Fitting a helical minibinder to a DUF2288 protein

How does a binder hold a surface that is partly greasy and partly charged? The site on this DUF2288 domain-containing protein from Myxococcota puts phenylalanines and a proline close to arginines, acids and glutamines. The nonpolar groups need covering, while any polar group that loses its water needs a new partner.

The target sequence: MSLREKLEAEVLPATWAALEPHARRNALFVVAEGTELVDAAVAVASDDQETVGRWIQDTTIRRPTLDEVTAWDEAPVAFYAIIVQPFVLCRPIG

The starting binder, 93 residues long: MKKLSKFKRRVYRRVERLYRRAKRLIRRNRRLRRNRKLRRLYRKLRRKYRRAKRLYKKSDSDDDEEFFDAFPDFYYEAYGTLGMIENIVEENQ

Modelled complex:
């Protein structure tokens, strides 16, 4: 079983309440819609420095903004999420 | 117990590798040393590196939550700094 297949099986739905503690710890990364969550997880897990560096600089991978956290606190949405210790990667559903 | 210790060492080796790379690239290139935005990022990165290093070296506990909380913060800053270095070297924008 490849790393990608393993990580794909670990993607789960999550509530904002479950993710908020990770955001507080600066460990929550949001993946932009143009990139598969699993592909971001593979890059982070395999320490693909060029890909991760580029994605952070072009905001494909980013921390949630204060505005987003505030909005989610008030009107929570659901997420797909995956743990790549010590990080959690996520994407809002719909 | 000892599985957590191996993971902790692996994570810390990434901390050292990333920080040393950013430091070396900046020290070897005058354009990078003179960039105000990059200097601000590097100062932040250095603070986060020092915190992660301190927590790693002082920790003798199985509950290394403080170290593992410091690493994602460092990681994001390090890769962001390396990405900006690449942009400046390529003269984009």

Every structure and outcome here is a model's prediction, untested by experiment. Each design makes one or two swaps in the binder and is compared with the parent sequence, meaning the best one so far.

1. Tyr76Phe and Tyr79Lys come together in the binder's fourth helix. Tyr76 rests against the target's Phe29, Ile56, Arg62 and Arg63, while Tyr79 hydrogen-bonds to Asp47 and lies against Gln49 and Val52. Predicted binding is much weaker, and the model cannot place the binder reliably. Losing a ring at 79 could be costly, but the two swaps cannot be judged separately.

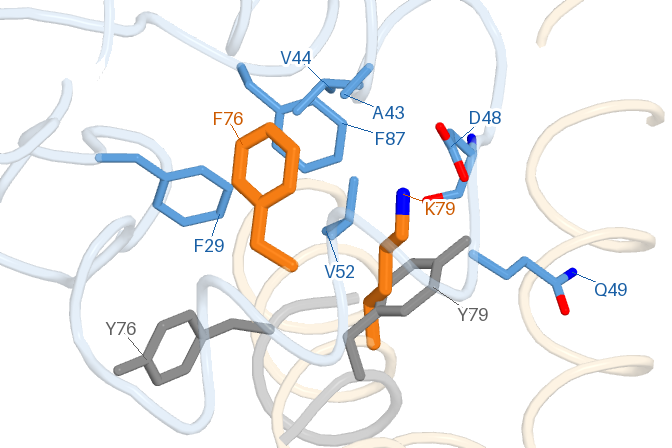
Tyr76Phe and Tyr79Lys on the parent's pose near target Phe29, Gln49, Val52 and Phe87, with old side chains gray, new ones orange and target residues blue. Throughout, dashed lines are the polar contacts of just the one model drawn; only those that persist from model to model count as bonds in the text.

2. Leu18Arg changes a first-helix residue that leans on the target's Gln49. The swap weakens predicted binding sharply and leaves the pose uncertain. Although the target's acidic Asp47 is nearby, a long, charged side chain may be a poor substitute for compact nonpolar contact.

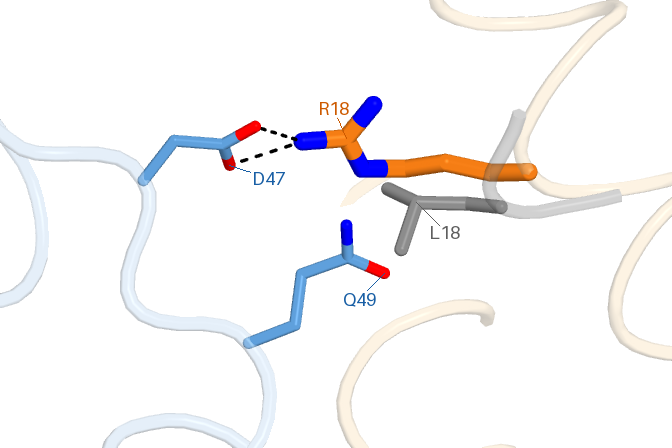
Leu18Arg beside target Asp47 and Gln49.

3. Asp73His replaces a fourth-helix acid that holds the target's Arg63 through both a salt bridge and a backbone hydrogen bond. Binding is predicted to be far weaker. No dependable pose emerges, plausibly because histidine is bulkier and offers the arginine no negative charge.

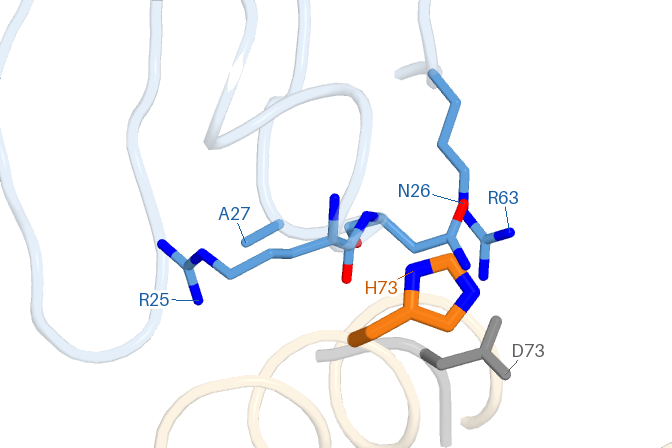
Asp73His on the parent's pose, with target Arg25, Asn26, Ala27 and Arg63.

4. Tyr79Arg alters the tyrosine that bonds to the target's Asp47 and covers Gln49 and Val52. Predicted binding falls steeply, with no settled arrangement of the two chains. Arginine could in principle pair with Asp47, but it probably covers the valine less well than an aromatic ring does.

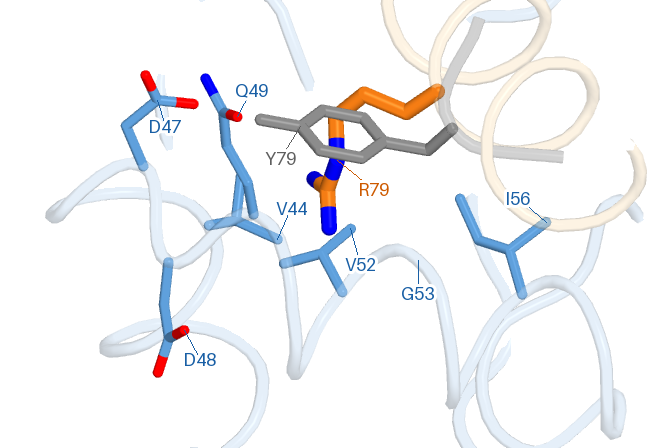
Tyr79Arg on the parent's pose, among target Asp47, Gln49, Val52 and Ile56.

5. Leu18Glu puts an acid in place of the leucine touching the target's Gln49. The result is much weaker predicted binding and an unreliable pose. With both charges faring badly here, the likeliest reading is that position 18 prefers a nonpolar side chain.

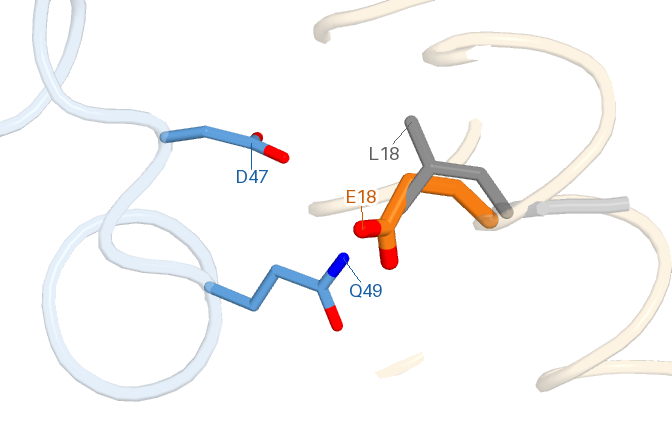
Leu18Glu on the parent's pose, next to target Asp47 and Gln49.

6. Tyr79Gln offers a neutral amide where tyrosine meets the target's Asp47, Gln49 and Val52. Modelled binding is far weaker, and the binder finds no clear placement. Glutamine can donate hydrogen bonds, but it seems to lack the reach and broad face needed here.

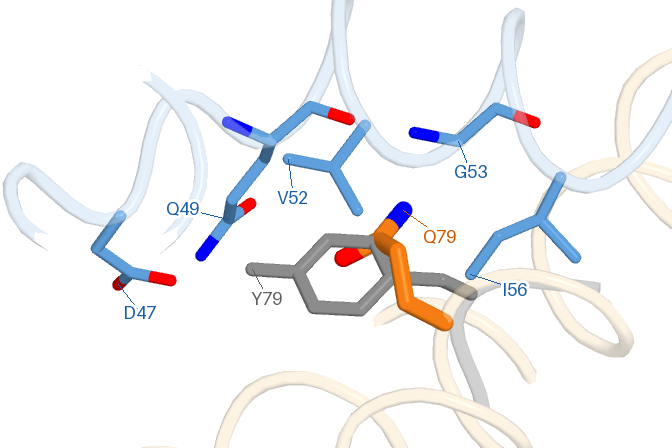
Tyr79Gln on the parent's pose, facing target Asp47, Gln49 and Val52.

7. Phe71Ile trims a fourth-helix ring that sits against the target's Pro86 and Phe87. Predicted binding is essentially unchanged, so the parent sequence stays. Ile71 touches only Pro86, while binder Tyr75 gains Pro86 and Tyr79 gains Phe87. Binder Pro72, Tyr75 and Tyr76 lose touch with target Phe87, Phe29 and Arg62, respectively, so gains and losses may cancel.

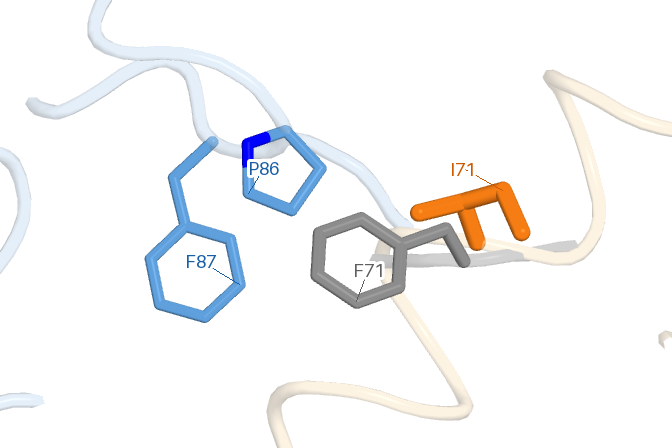
Phe71Ile against target Pro86 and Phe87.

8. Asp69Ser shortens a fourth-helix residue that lies against the target's Arg25 and forms a salt bridge with it. Predicted binding is weaker, and the pose becomes doubtful. A small, neutral serine presumably cannot replace that charge pairing.

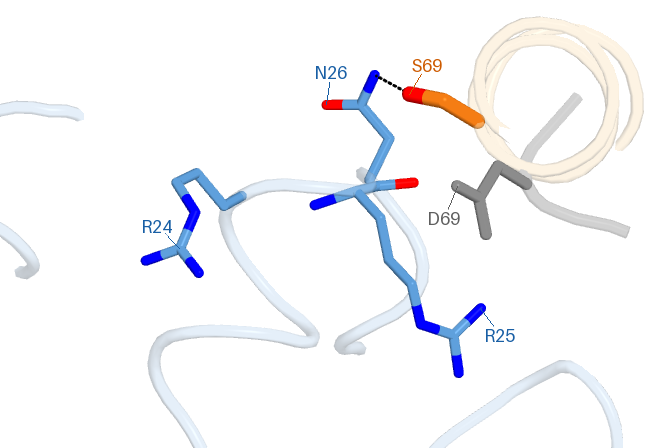
Asp69Ser near target Arg24, Arg25 and Asn26.

9. Arg14Lys and Arg17Lys both fall in the first helix. Arg14 hydrogen-bonds to the backbone of the target's Val44 and pairs with Asp47, whereas Arg17 has no consistent partner. Together they make predicted binding much weaker, with no trustworthy pose. Lysine keeps the charge but lacks arginine's fan of hydrogen-bond donors, which may matter at 14, though either swap could be responsible.

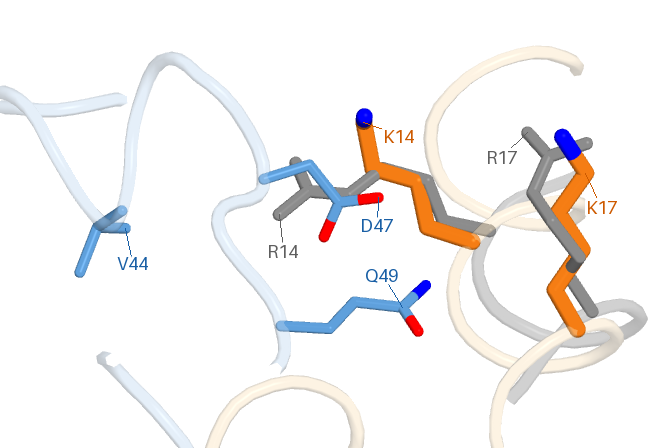
Arg14Lys and Arg17Lys on the parent's pose, with target Val44, Asp47 and Gln49.

10. Phe71Leu exchanges the ring on the target's Pro86 and Phe87 for a branched aliphatic group. Predicted binding is much stronger, and this design becomes the parent sequence. Leu71 keeps Pro86, binder Tyr75 gains Pro86, and Tyr79 gains Phe87. Binder Lys48 no longer sits close to the like-charged target Arg63, although the Asp69 salt bridge to Arg25 and Pro72's contact with Phe87 are lost. Isoleucine brought the same new tyrosine contacts, so leucine's advantage may lie in preserving those with target Phe29 and Arg62, or in suiting a helix better.

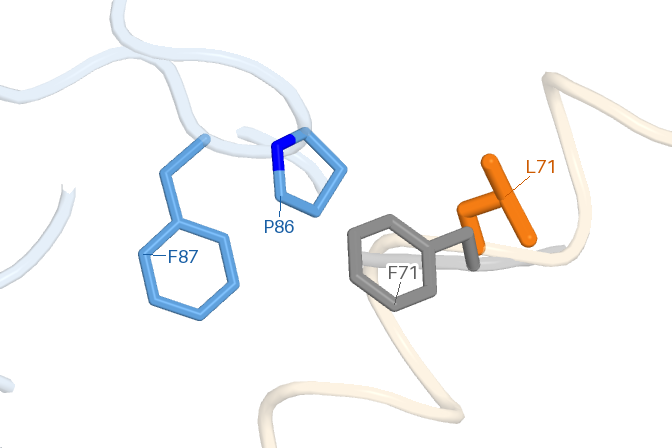
Phe71Leu against target Pro86 and Phe87.

11. Tyr79Phe removes just the hydroxyl from a residue that bonds to the target's Asp47 and now contacts Gln49, Val52 and Phe87. Computed binding weakens greatly. The ring keeps all three packing partners, and only the hydrogen bond disappears. Taken with the arginine and glutamine designs, this suggests that position 79 needs both ring and hydroxyl.

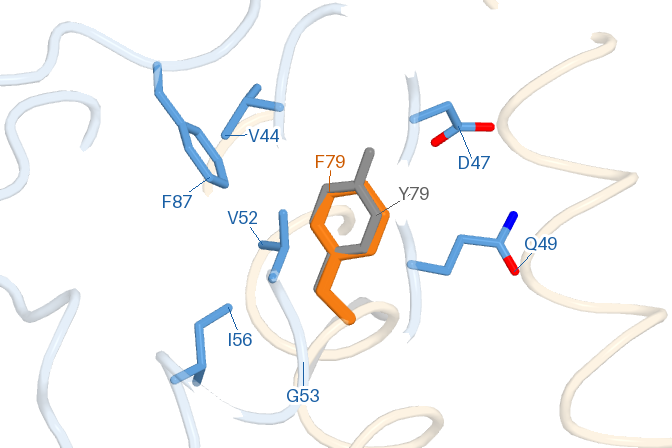
Tyr79Phe among target Asp47, Gln49, Val52 and Phe87.

12. Pro72Val changes a fourth-helix proline nestled against the target's Ala27 and Pro86. Far weaker binding is predicted, and the model loses confidence in the pose. Valine is similar in size and also nonpolar, so proline's ring shape or its restraint on the backbone probably matters.

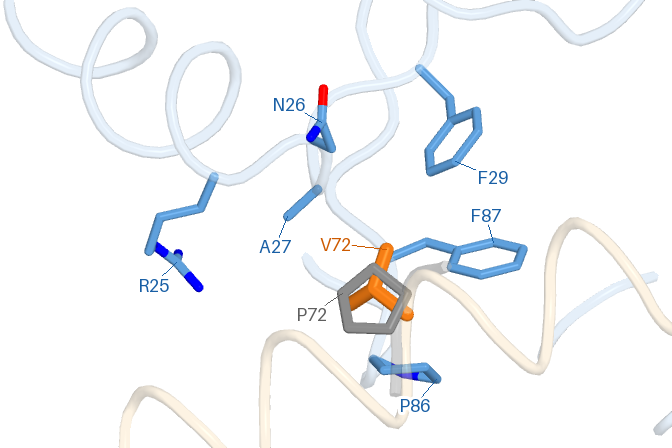
Pro72Val near target Ala27, Pro86 and Phe87.

13. Tyr79Phe is combined with Gly83Phe, also in the fourth helix. Tyr79 contacts the target's Asp47, Gln49, Val52 and Phe87, while Gly83 only grazes Gly53, Arg54 and Gln57. Predicted binding drops a long way, and no convincing pose remains. Tyr79Phe is already damaging alone, so the effect of the ring at 83 is unclear.

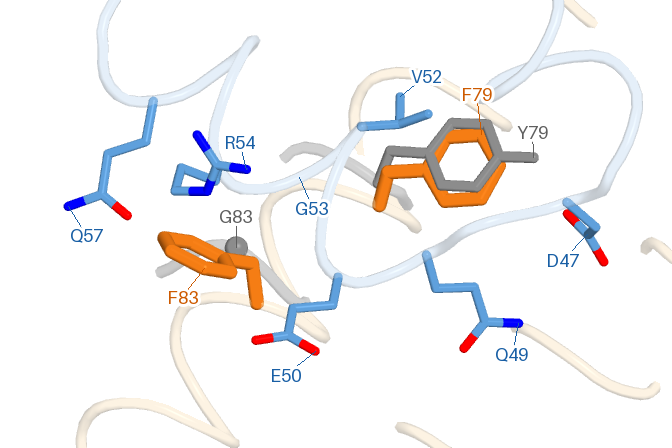
Tyr79Phe and Gly83Phe with target Asp47, Gln49, Val52, Gly53, Arg54 and Gln57.

14. Phe7Tyr adds a hydroxyl to a first-helix residue that makes no lasting contact with the target. Predicted binding comes out stronger, and the swap joins Leu71 in the parent sequence. Tyr7 has no steady target partner either, so the contacts do not explain the gain.

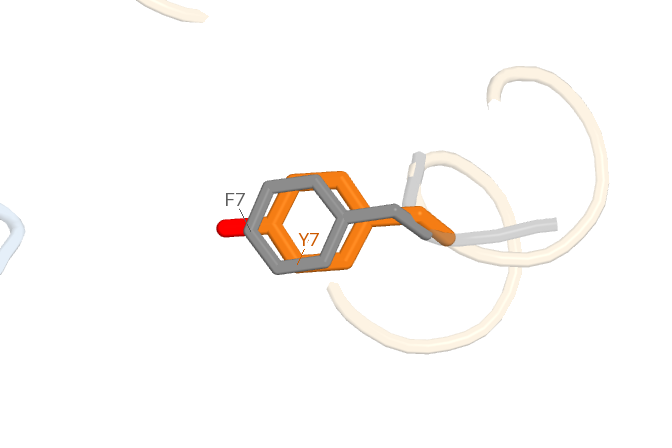
Phe7Tyr, with no target residue near enough to draw.

15. Leu71Phe restores the original ring where leucine touches the target's Pro86. The reversal makes predicted binding much weaker. Phe71 now holds no consistent target contact, although binder Asp69 settles against Arg25. This supports the idea that leucine fits the position better, even with Tyr7 present.

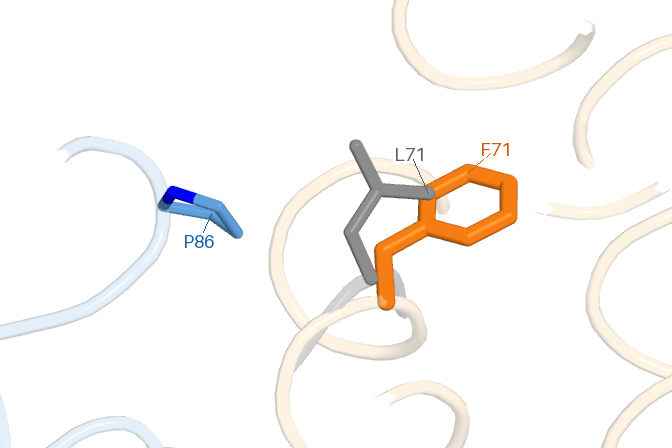
Leu71Phe beside target Pro86.

16. Leu18Ile and Phe68Tyr change the first and fourth helices. Leu18 leans on the target's Gln49, and Phe68 has no regular target partner. The model predicts stronger binding, and both swaps enter the parent sequence. Ile18 keeps the Gln49 contact, consistent with a nonpolar preference, while Tyr68 gains no stable contact. The contacts offer no clear explanation, and neither swap can take the credit alone.

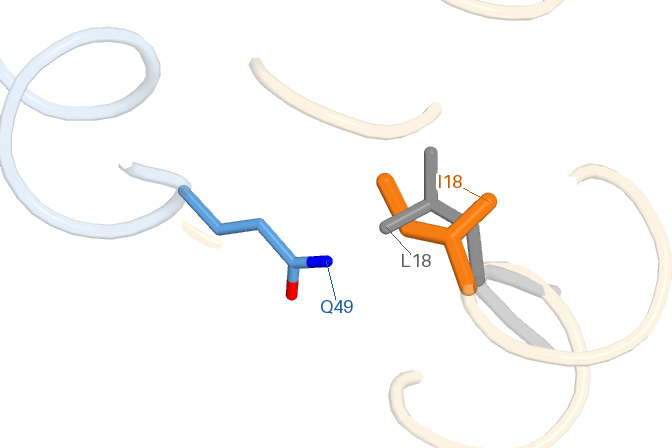
Leu18Ile next to target Gln49.

17. Gly83Tyr places a large side chain where glycine just brushes the target's Gly53, Arg54 and Gln57. Predicted binding is much weaker. Tyr83 presses against all three and Glu50, and binder Arg14 regains a salt bridge with Asp47 that had lapsed. However, binder Ile18 and Leu82 lose Gln49, and Gly80 loses its backbone hydrogen bond to Gln57. The ring probably acts as a wedge, making its own contacts at the expense of others.

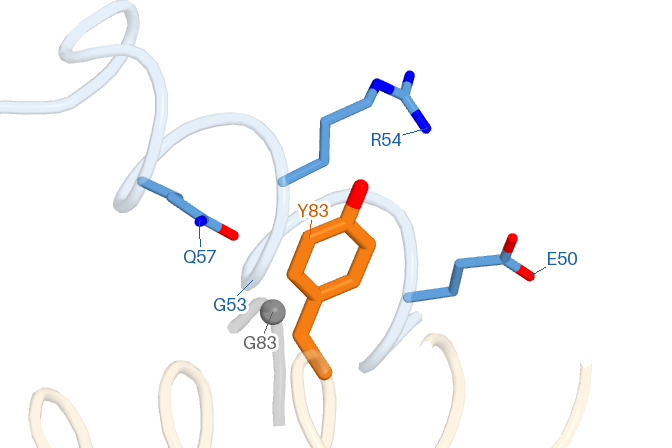
Gly83Tyr against target Glu50, Gly53, Arg54 and Gln57.

The best design overall is design 16, which carries Phe7Tyr, Leu18Ile, Phe68Tyr and Phe71Leu. Its predicted binding is much stronger than the starting binder's, and its interface is modelled with confidence.

Its sequence: MKKLSKYKRRVYRRVERIYRRAKRLIRRNRRLRRNRKLRRLYRKLRRKYRRAKRLYKKSDSDDDEEFYDALPDFYYEAYGTLGMIENIVEENQ

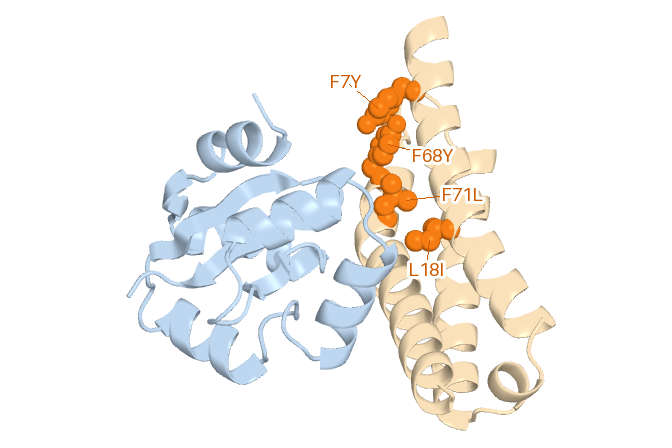
The final complex, with the target pale blue, the binder pale orange and the side chains that differ from the start as orange spheres.

So what does this target want? The predictions favor an interface carried mainly by the binder's fourth helix. Pro72 fits against target Ala27 and Pro86, Tyr75 covers Pro86 and Phe87, and Tyr76 covers Phe29, Ile56 and Arg63, although neither tyrosine is swapped alone. Position 79 calls for tyrosine, with its ring on target Gln49, Val52, Ile56 and Phe87 and its hydroxyl on Asp47. Acids at 69 and 73 pair with target Arg25 and Arg63. Leucine is preferred at 71, perhaps for how it lets its neighbors sit, since it is not among the final design's steady contacts.

On the first helix, the predictions favor a branched nonpolar residue at 18, next to the hydrogen bond from binder Arg21 to target Gln49. They argue against charge at 18, replacing the arginines at 14 and 17 together with lysines, and giving up Pro72 or either acid. They also disfavor losing the ring or hydroxyl at 79 and adding bulk at 83, where glycine appears to let the binder lie close to the target.